# Reading a minibinder's interface with a fungal N-terminal domain

The binder covers a mostly helical surface where leucine and valine side chains lie among polar and charged ones. This surface belongs to a fungal N-terminal domain-containing protein from Colletotrichum. All structures and binding outcomes here are computed from modelled interfaces rather than measured.

Target sequence: MEAVSAAASVAGLLSVAGHVLNGLVKLNGFIQDLKEADERAQRLTAEAHLLSQTLLDFKSLLNTLDEKALDANRPFWVQHFAIFCSRLKDCNHDLDTWTESHRTGDGSSSKRRKIMDGMTNKKGRDISEMESKLARHRSQIVLDMNTINT

Starting 93-residue minibinder: MSKEFLEKAKEIIEELKEAQEKGDKERVRELLKELDKATAEIIQKVQDDDAKLRIAMKLYYAAAIVNRSLEKMDPDELKRKIERIEELVKELE

A model of the two together, with the target as the first chain:
Amino acid sequence: MEAVSAAASVAGLLSVAGHVLNGLVKLNGFIQDLKEADERAQRLTAEAHLLSQTLLDFKSLLNTLDEKALDANRPFWVQHFAIFCSRLKDCNHDLDTWTESHRTGDGSSSKRRKIMDGMTNKKGRDISEMESKLARHRSQIVLDMNTINT
Amino acid sequence: MSKEFLEKAKEIIEELKEAQEKGDKERVRELLKELDKATAEIIQKVQDDDAKLRIAMKLYYAAAIVNRSLEKMDPDELKRKIERIEELVKELE
Repeated sequence: MEAVSAAASVAGLLSVAGHVLNGLVKLNGFIQDLKEADERAQRLTAEAHLLSQTLLDFKSLLNTLDEKALDANRPFWVQHFAIFCSRLKDCNHDLDTWTESHRTGDGSSSKRRKIMDGMTNKKGRDISEMESKLARHRSQIVLDMNTINT
Repeated sequence: MSKEFLEKAKEIIEELKEAQEKGDKERVRELLKELDKATAEIIQKVQDDDAKLRIAMKLYYAAAIVNRSLEKMDPDELKRKIERIEELVKELE
């Protein structure tokens, strides 16, 4: 516990937030190839966009933090930043899991066509479930930012 | 360090303007995908620059959103969206 500084916790958060942003770029790259789920793809793209804006705001807020002020209440901040980091890692895991499940359909010269032609109600529900997951993650990050500002 | 990809983005912007003026939506779609590839590379290279990262993410999603709604977009709206994209590329300089 006392081996982890508040500054090191902030650096970890910034790193994981960057990984989530890269995950959102990968997600959007896959969505761009979807045609049959146009409305659901639009909503997922919009939610990913909102989450990226929130993550950028979160990173900006973290960069404004004064190391001396954090050290004045180090146990509190180390504990909370660890929780925030865990939530961002969960978000990154959801992104990786989704992207990997859609990547496993690749294997031939017609792989993009097979994905588009093979879309089922299950794929449509997967897109909608991912939109909901990103919305929940965005809401959690907003709450984390409120904790920092309080 | 991202100058190579930024110069590519500028070339794509000029081709986008030409395609938009001709009403060639298929060309616009292809160019927006190329722009997204270049912007993704810029994002990777500016991770430690908050200001440039924010602009690069805005650029990325501006292009992605246009590409997603291109079929229903009228020519005047497309022109405005491309002008916005160009402004974002210039801000990355």

The starting design, the first running best, meets the target mainly through its third helix. Every mutation is made in the binder.

## 1. A38V/D50P

Does A38V/D50P reduce the binder's affinity for the target?

Yes, it is predicted to. Binder D50, in helix 3, hydrogen-bonds to target N63, which proline only grazes, and binder R54 loses its bond to target S60. Proline lacks a polar side chain and may also disturb the helix. Position 38, in helix 2, makes no lasting contact either way, though it could still contribute.

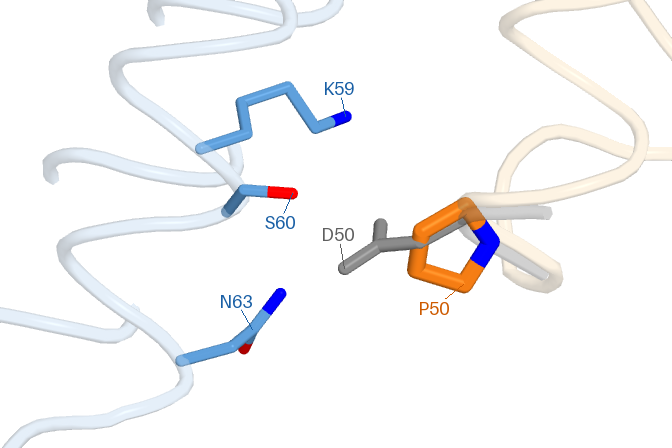
D50P near target K59, S60 and N63, with the old side chain gray, the new one orange and target residues blue. Here and below, any dashes link polar atoms that lie close in one sampled model; the text follows the consensus of the predictions, so the two can differ.

## 2. Q47D/I65R

Could you check whether Q47D/I65R gives the target a stronger partner than the running best?

No, the prediction is a weaker one. The binder's loop residue Q47 hydrogen-bonds to target N22, which the shorter aspartate apparently cannot reach. In helix 3, R65 bonds to target H49, which isoleucine only brushes, but this seems insufficient compensation.

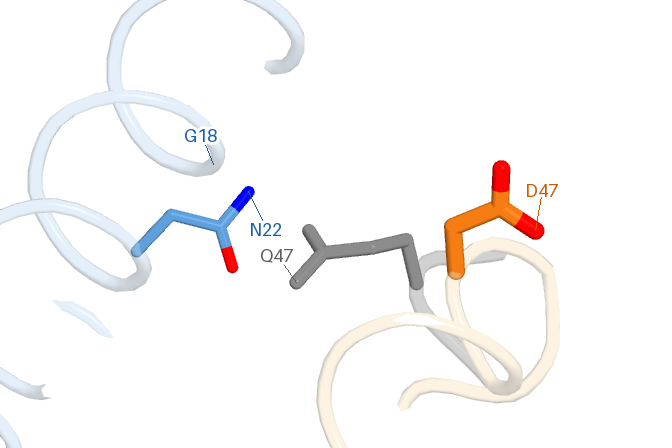
Q47D beside target G18 and N22.

## 3. D36T/Y61M

How would you rate the effect of D36T/Y61M on binding?

Neutral, most likely, according to the model. Binder Y61, in helix 3, rests against target N28, T45, A48 and H49, whereas methionine keeps only H49. In helix 2, T36 turns a faint contact with target Q32 into a hydrogen bond, and binder R68 gains packing against target T45. Gains and losses may cancel, and the starting design stays.

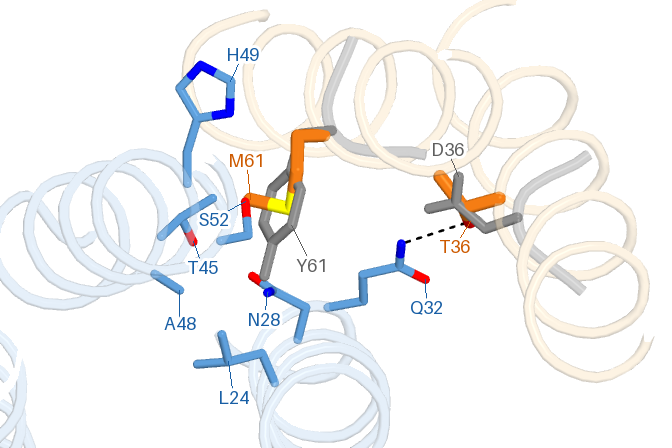
D36T/Y61M with target N28, Q32, T45, A48 and H49.

## 4. Q47S/R54K

Does Q47S/R54K lower affinity for the target?

Yes, computed affinity falls. Serine gives up the loop's bond to target N22. In helix 3, K54 retains arginine's packing on target L56 and salt bridge to D57, but not its hydrogen bonds to S60 and the L56 backbone. Either mutation could be responsible, and a new salt bridge from binder D50 to target K59 does not rescue the pair.

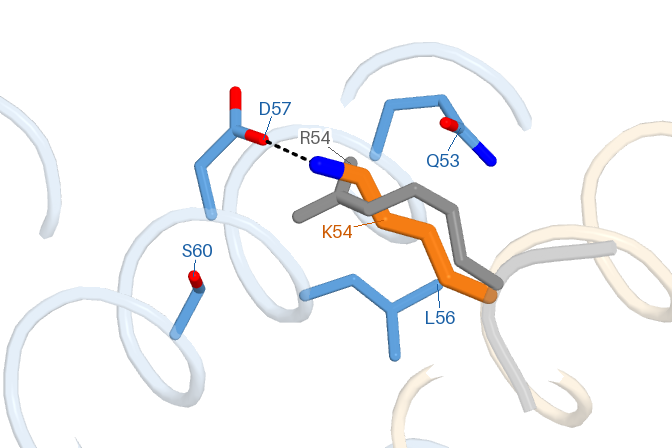
R54K facing target Q53, L56, D57 and S60.

## 5. R29E/M57F

Does R29E/M57F offer the target a stronger partner than the running best?

Yes, a stronger partner is predicted. Binder M57, in helix 3, lies against target V25 and L56. Phenylalanine keeps both and adds L21 and S52, suggesting that its broad ring fills this largely hydrophobic patch better. Binder R68 also picks up target T45. Position 29, in helix 2, has no persistent contact before or after, but its charge reversal is not tested separately. Both mutations carry forward.

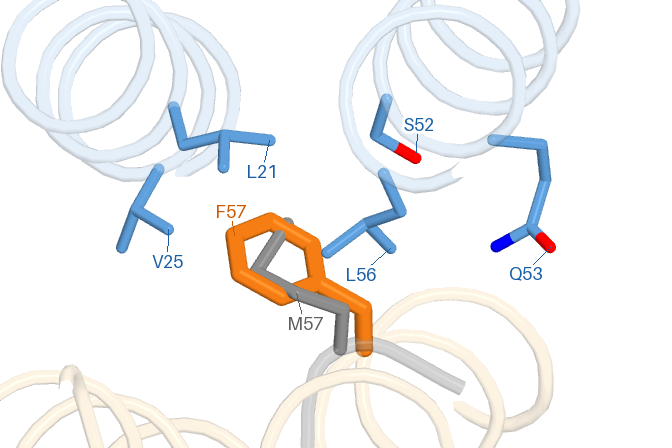
M57F among target L21, V25, S52 and L56.

## 6. Q47S/D50T

How does Q47S/D50T rate as a change to binding?

Most likely very harmful, by prediction. Binder Q47 and D50 hydrogen-bond to target N22 and N63, respectively. Serine holds no stable contact, and threonine merely skims target L56, K59, S60 and N63. Binder R68 also slips off target T45. Removing two neighboring polar attachments probably loosens this end of the interface.

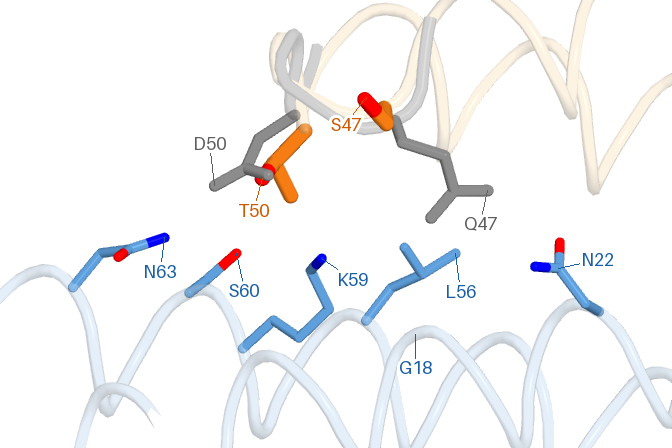
Q47S/D50T near target N22, K59, S60 and N63.

## 7. L53F/R54A

Does L53F/R54A weaken the binder's hold on the target?

Yes, predicted binding is far weaker. In helix 3, F53 adds target L21 to leucine's contact with L56. Alanine, however, surrenders arginine's hydrogen bonds and salt bridge to target D57, and scarcely reaches L56. Binder Y61 also loses target T45. Truncating the arginine is the likelier cause, though the phenylalanine cannot be judged alone.

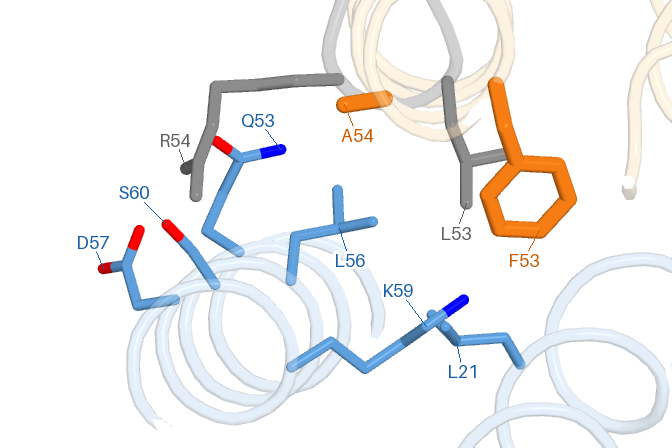
L53F/R54A with target L21, L56, D57 and S60.

## 8. R54K/A64E

Can you tell whether R54K/A64E makes a stronger partner than the running best?

No, it makes a much weaker one in the model. Binder K54 contacts target L56 and S60 but lacks arginine's salt bridge to D57. Farther along helix 3, E64 presses against target Q32, which alanine hardly meets. Binder I65 and R68 meanwhile lose contacts with target H49 and Q42, respectively. Glutamate may crowd this region, compounding the lost salt bridge.

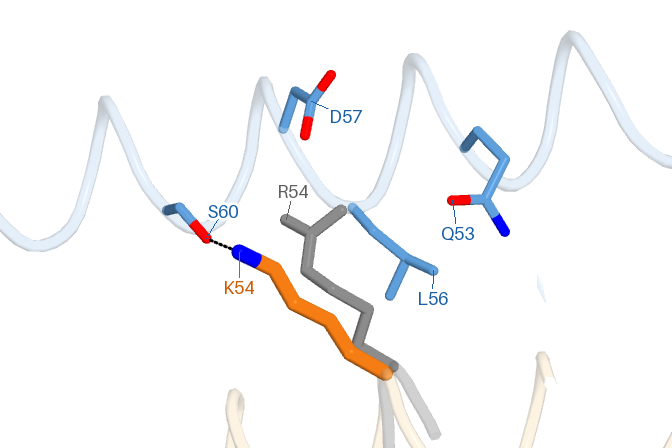
R54K alongside target Q53, L56, D57 and S60.

## 9. D36P/Y61M

What rating would you give D36P/Y61M for binding?

Severely harmful, the prediction suggests. In the running best, binder D36 bonds to target Q32, and binder Y61 covers target N28, T45, A48 and H49. The new design cannot be placed reliably, so contacts cannot explain the result. Since Y61M is tolerated alongside D36T in design 3, proline disrupting helix 2 is a reasonable suspicion, although the backgrounds differ.

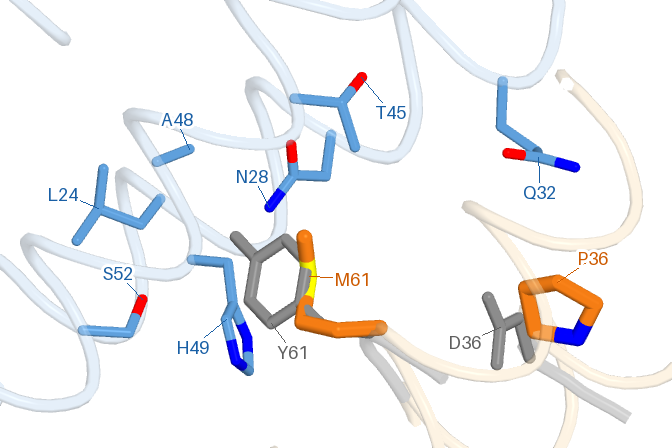
D36P/Y61M with target N28, Q32, T45 and H49.

## 10. I43L/R54M

Does I43L/R54M reduce affinity for the target?

Yes, predicted affinity drops sharply. Binder I43, in helix 2, only brushes target N22 and V25, while binder R54 engages target L56, D57 and S60. No trustworthy arrangement emerges for this design, leaving its contacts unknown. Uncharged methionine cannot form arginine's salt bridge, which may matter, but the leucine could contribute too.

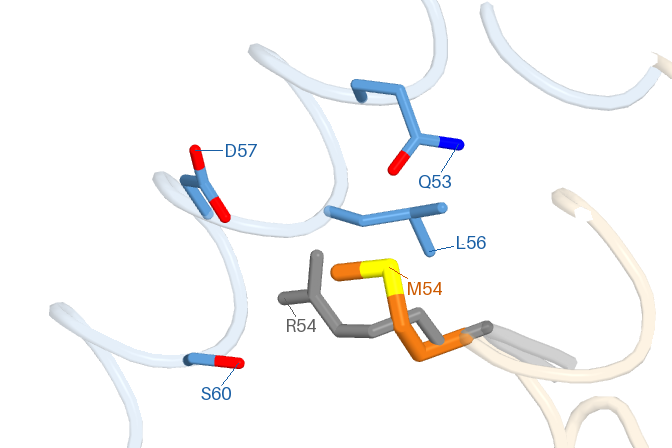
R54M laid onto the earlier design's pose, near target Q53, L56, D57 and S60.

## 11. I43V/Y60L

Would I43V/Y60L give the target a stronger partner than the running best?

Yes, a stronger one is expected. Binder V43 settles against target V25, which isoleucine only grazes. In helix 3, L60 gives up tyrosine's packing and hydrogen bonds at target V25 and N28, retaining just a light touch.

Elsewhere, binder D50 gains a salt bridge to target K59, and binder Y61 and A64 gain packing on target A46 and Q32, respectively, while binder D36 and R54 lose hydrogen bonds. These mixed changes offer no clear explanation, though smaller side chains may let the helices seat better. Both mutations join the running best.

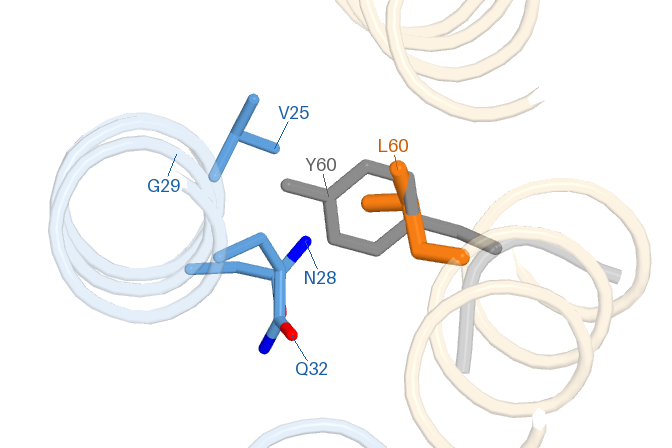
Y60L beside target V25, N28, G29 and Q32.

## 12. Q47H/Y61H

How would you judge Q47H/Y61H as a change to binding?

Probably harmful, as modelled. Binder H47 loses glutamine's bond to target N22 and only skims K59. Binder H61 keeps target H49 but drops tyrosine's contacts with T45 and A46, perhaps because its ring is smaller. Binder A64 and N67 also lose contacts with target Q32, although binder D36 gains a bond to target N28.

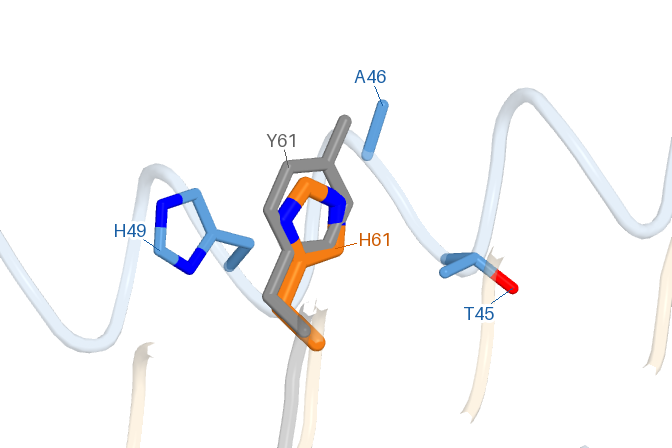
Y61H facing target T45, A46 and H49.

## 13. Y61F/R68F

Does Y61F/R68F cost the binder affinity?

Yes, the computed affinity is lower. Binder F61 keeps target T45 and H49 while exchanging A46 for N28 and A48. In helix 3, F68 trades arginine's bonds to the target backbone at I31, L34 and E36 for wider packing across A37, A41, Q42 and T45. Binder N67 loses its bonds to target Q32. The lost polar contacts may outweigh gains here and elsewhere, but neither mutation is isolated.

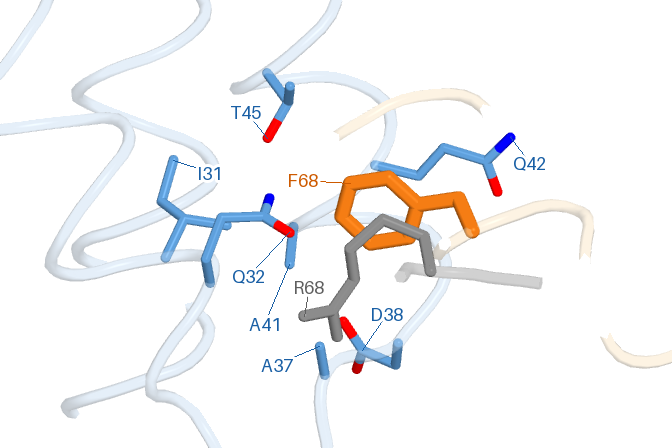
R68F among target I31, Q32, A37, A41, Q42 and T45.

## 14. N67R/R68M

Could you check whether N67R/R68M yields a stronger partner than the running best?

Yes, it yields a stronger predicted partner. In helix 3, R67 preserves asparagine's bond to the backbone of target Q32, replaces the side-chain bond with packing, and adds a salt bridge to D33. Binder M68 forfeits arginine's backbone bonds but lies against target Q32, A37, Q42 and T45, and binder L60 now packs against target V25. Flexible methionine may fit this surface while its neighbor supplies a complementary charge. Both mutations are kept.

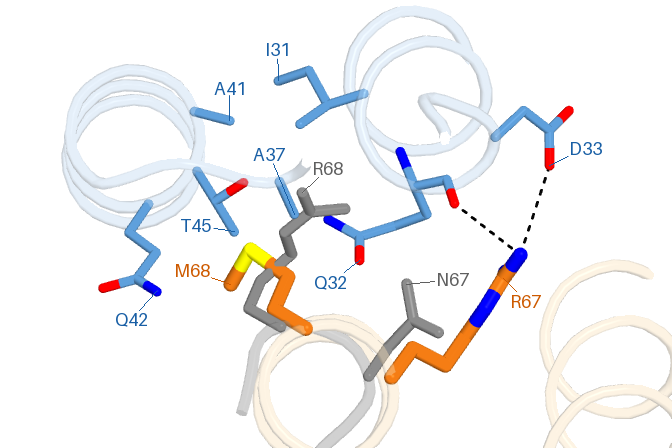
N67R/R68M with target Q32, D33, A37, Q42 and T45.

## 15. V43I/D50E

How would you rate V43I/D50E for its effect on binding?

Most likely neutral, by computation. Either side chain at binder position 43 rests on target V25. Binder E50 keeps the bond to target S60 and packs against it, but loses aspartate's links to K59 and N63. The contacts do not explain why this costs so little. The running best is unchanged.

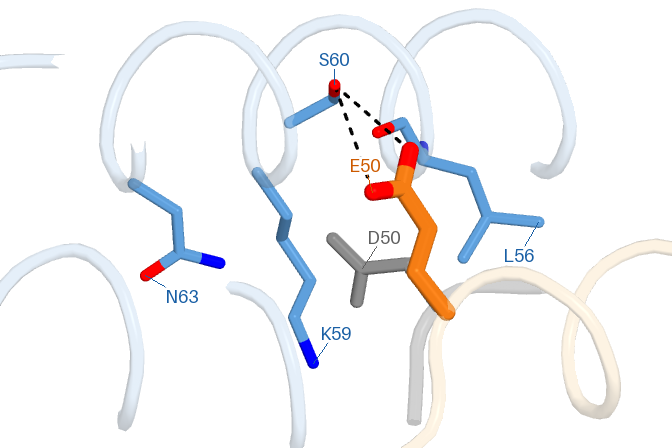
D50E near target L56, K59, S60 and N63.

## The overall best design

Design 14 is the overall best, with far better predicted binding than the start and a confidently modelled interface. It carries R29E/I43V/M57F/Y60L/N67R/R68M.

Final sequence: MSKEFLEKAKEIIEELKEAQEKGDKERVEELLKELDKATAEIVQKVQDDDAKLRIAFKLLYAAAIVRMSLEKMDPDELKRKIERIEELVKELE

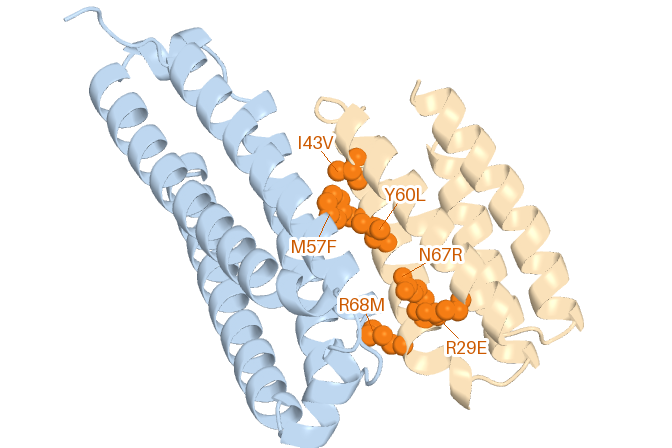
The final complex, with the target pale blue, the binder pale orange and side chains that differ from the start as orange spheres.

## What this target wants from a binder

The predictions favor a hydrophobic center, carried mostly by helix 3. Binder F57 covers target L21, V25 and S52, and binder L53 meets target L56. Binder L60, with valine or isoleucine at 43, lies against target V25.

At one end, they favor binder Q47 for target N22, an acidic residue at 50 near target K59 and S60, and binder R54 for target D57. Toward the other, they favor binder Y61 across target T45, A46 and H49, a small residue at 64, binder R67 for target D33, and flexible M68 between target A37 and T45.

The predictions argue against replacing binder Q47 or R54, since every design that does so fares worse, and against prolines in the contacting helices. Extra aromatic packing does not guarantee improvement when polar contacts are lost with it. Because all mutations come in pairs, each single-position preference remains an inference.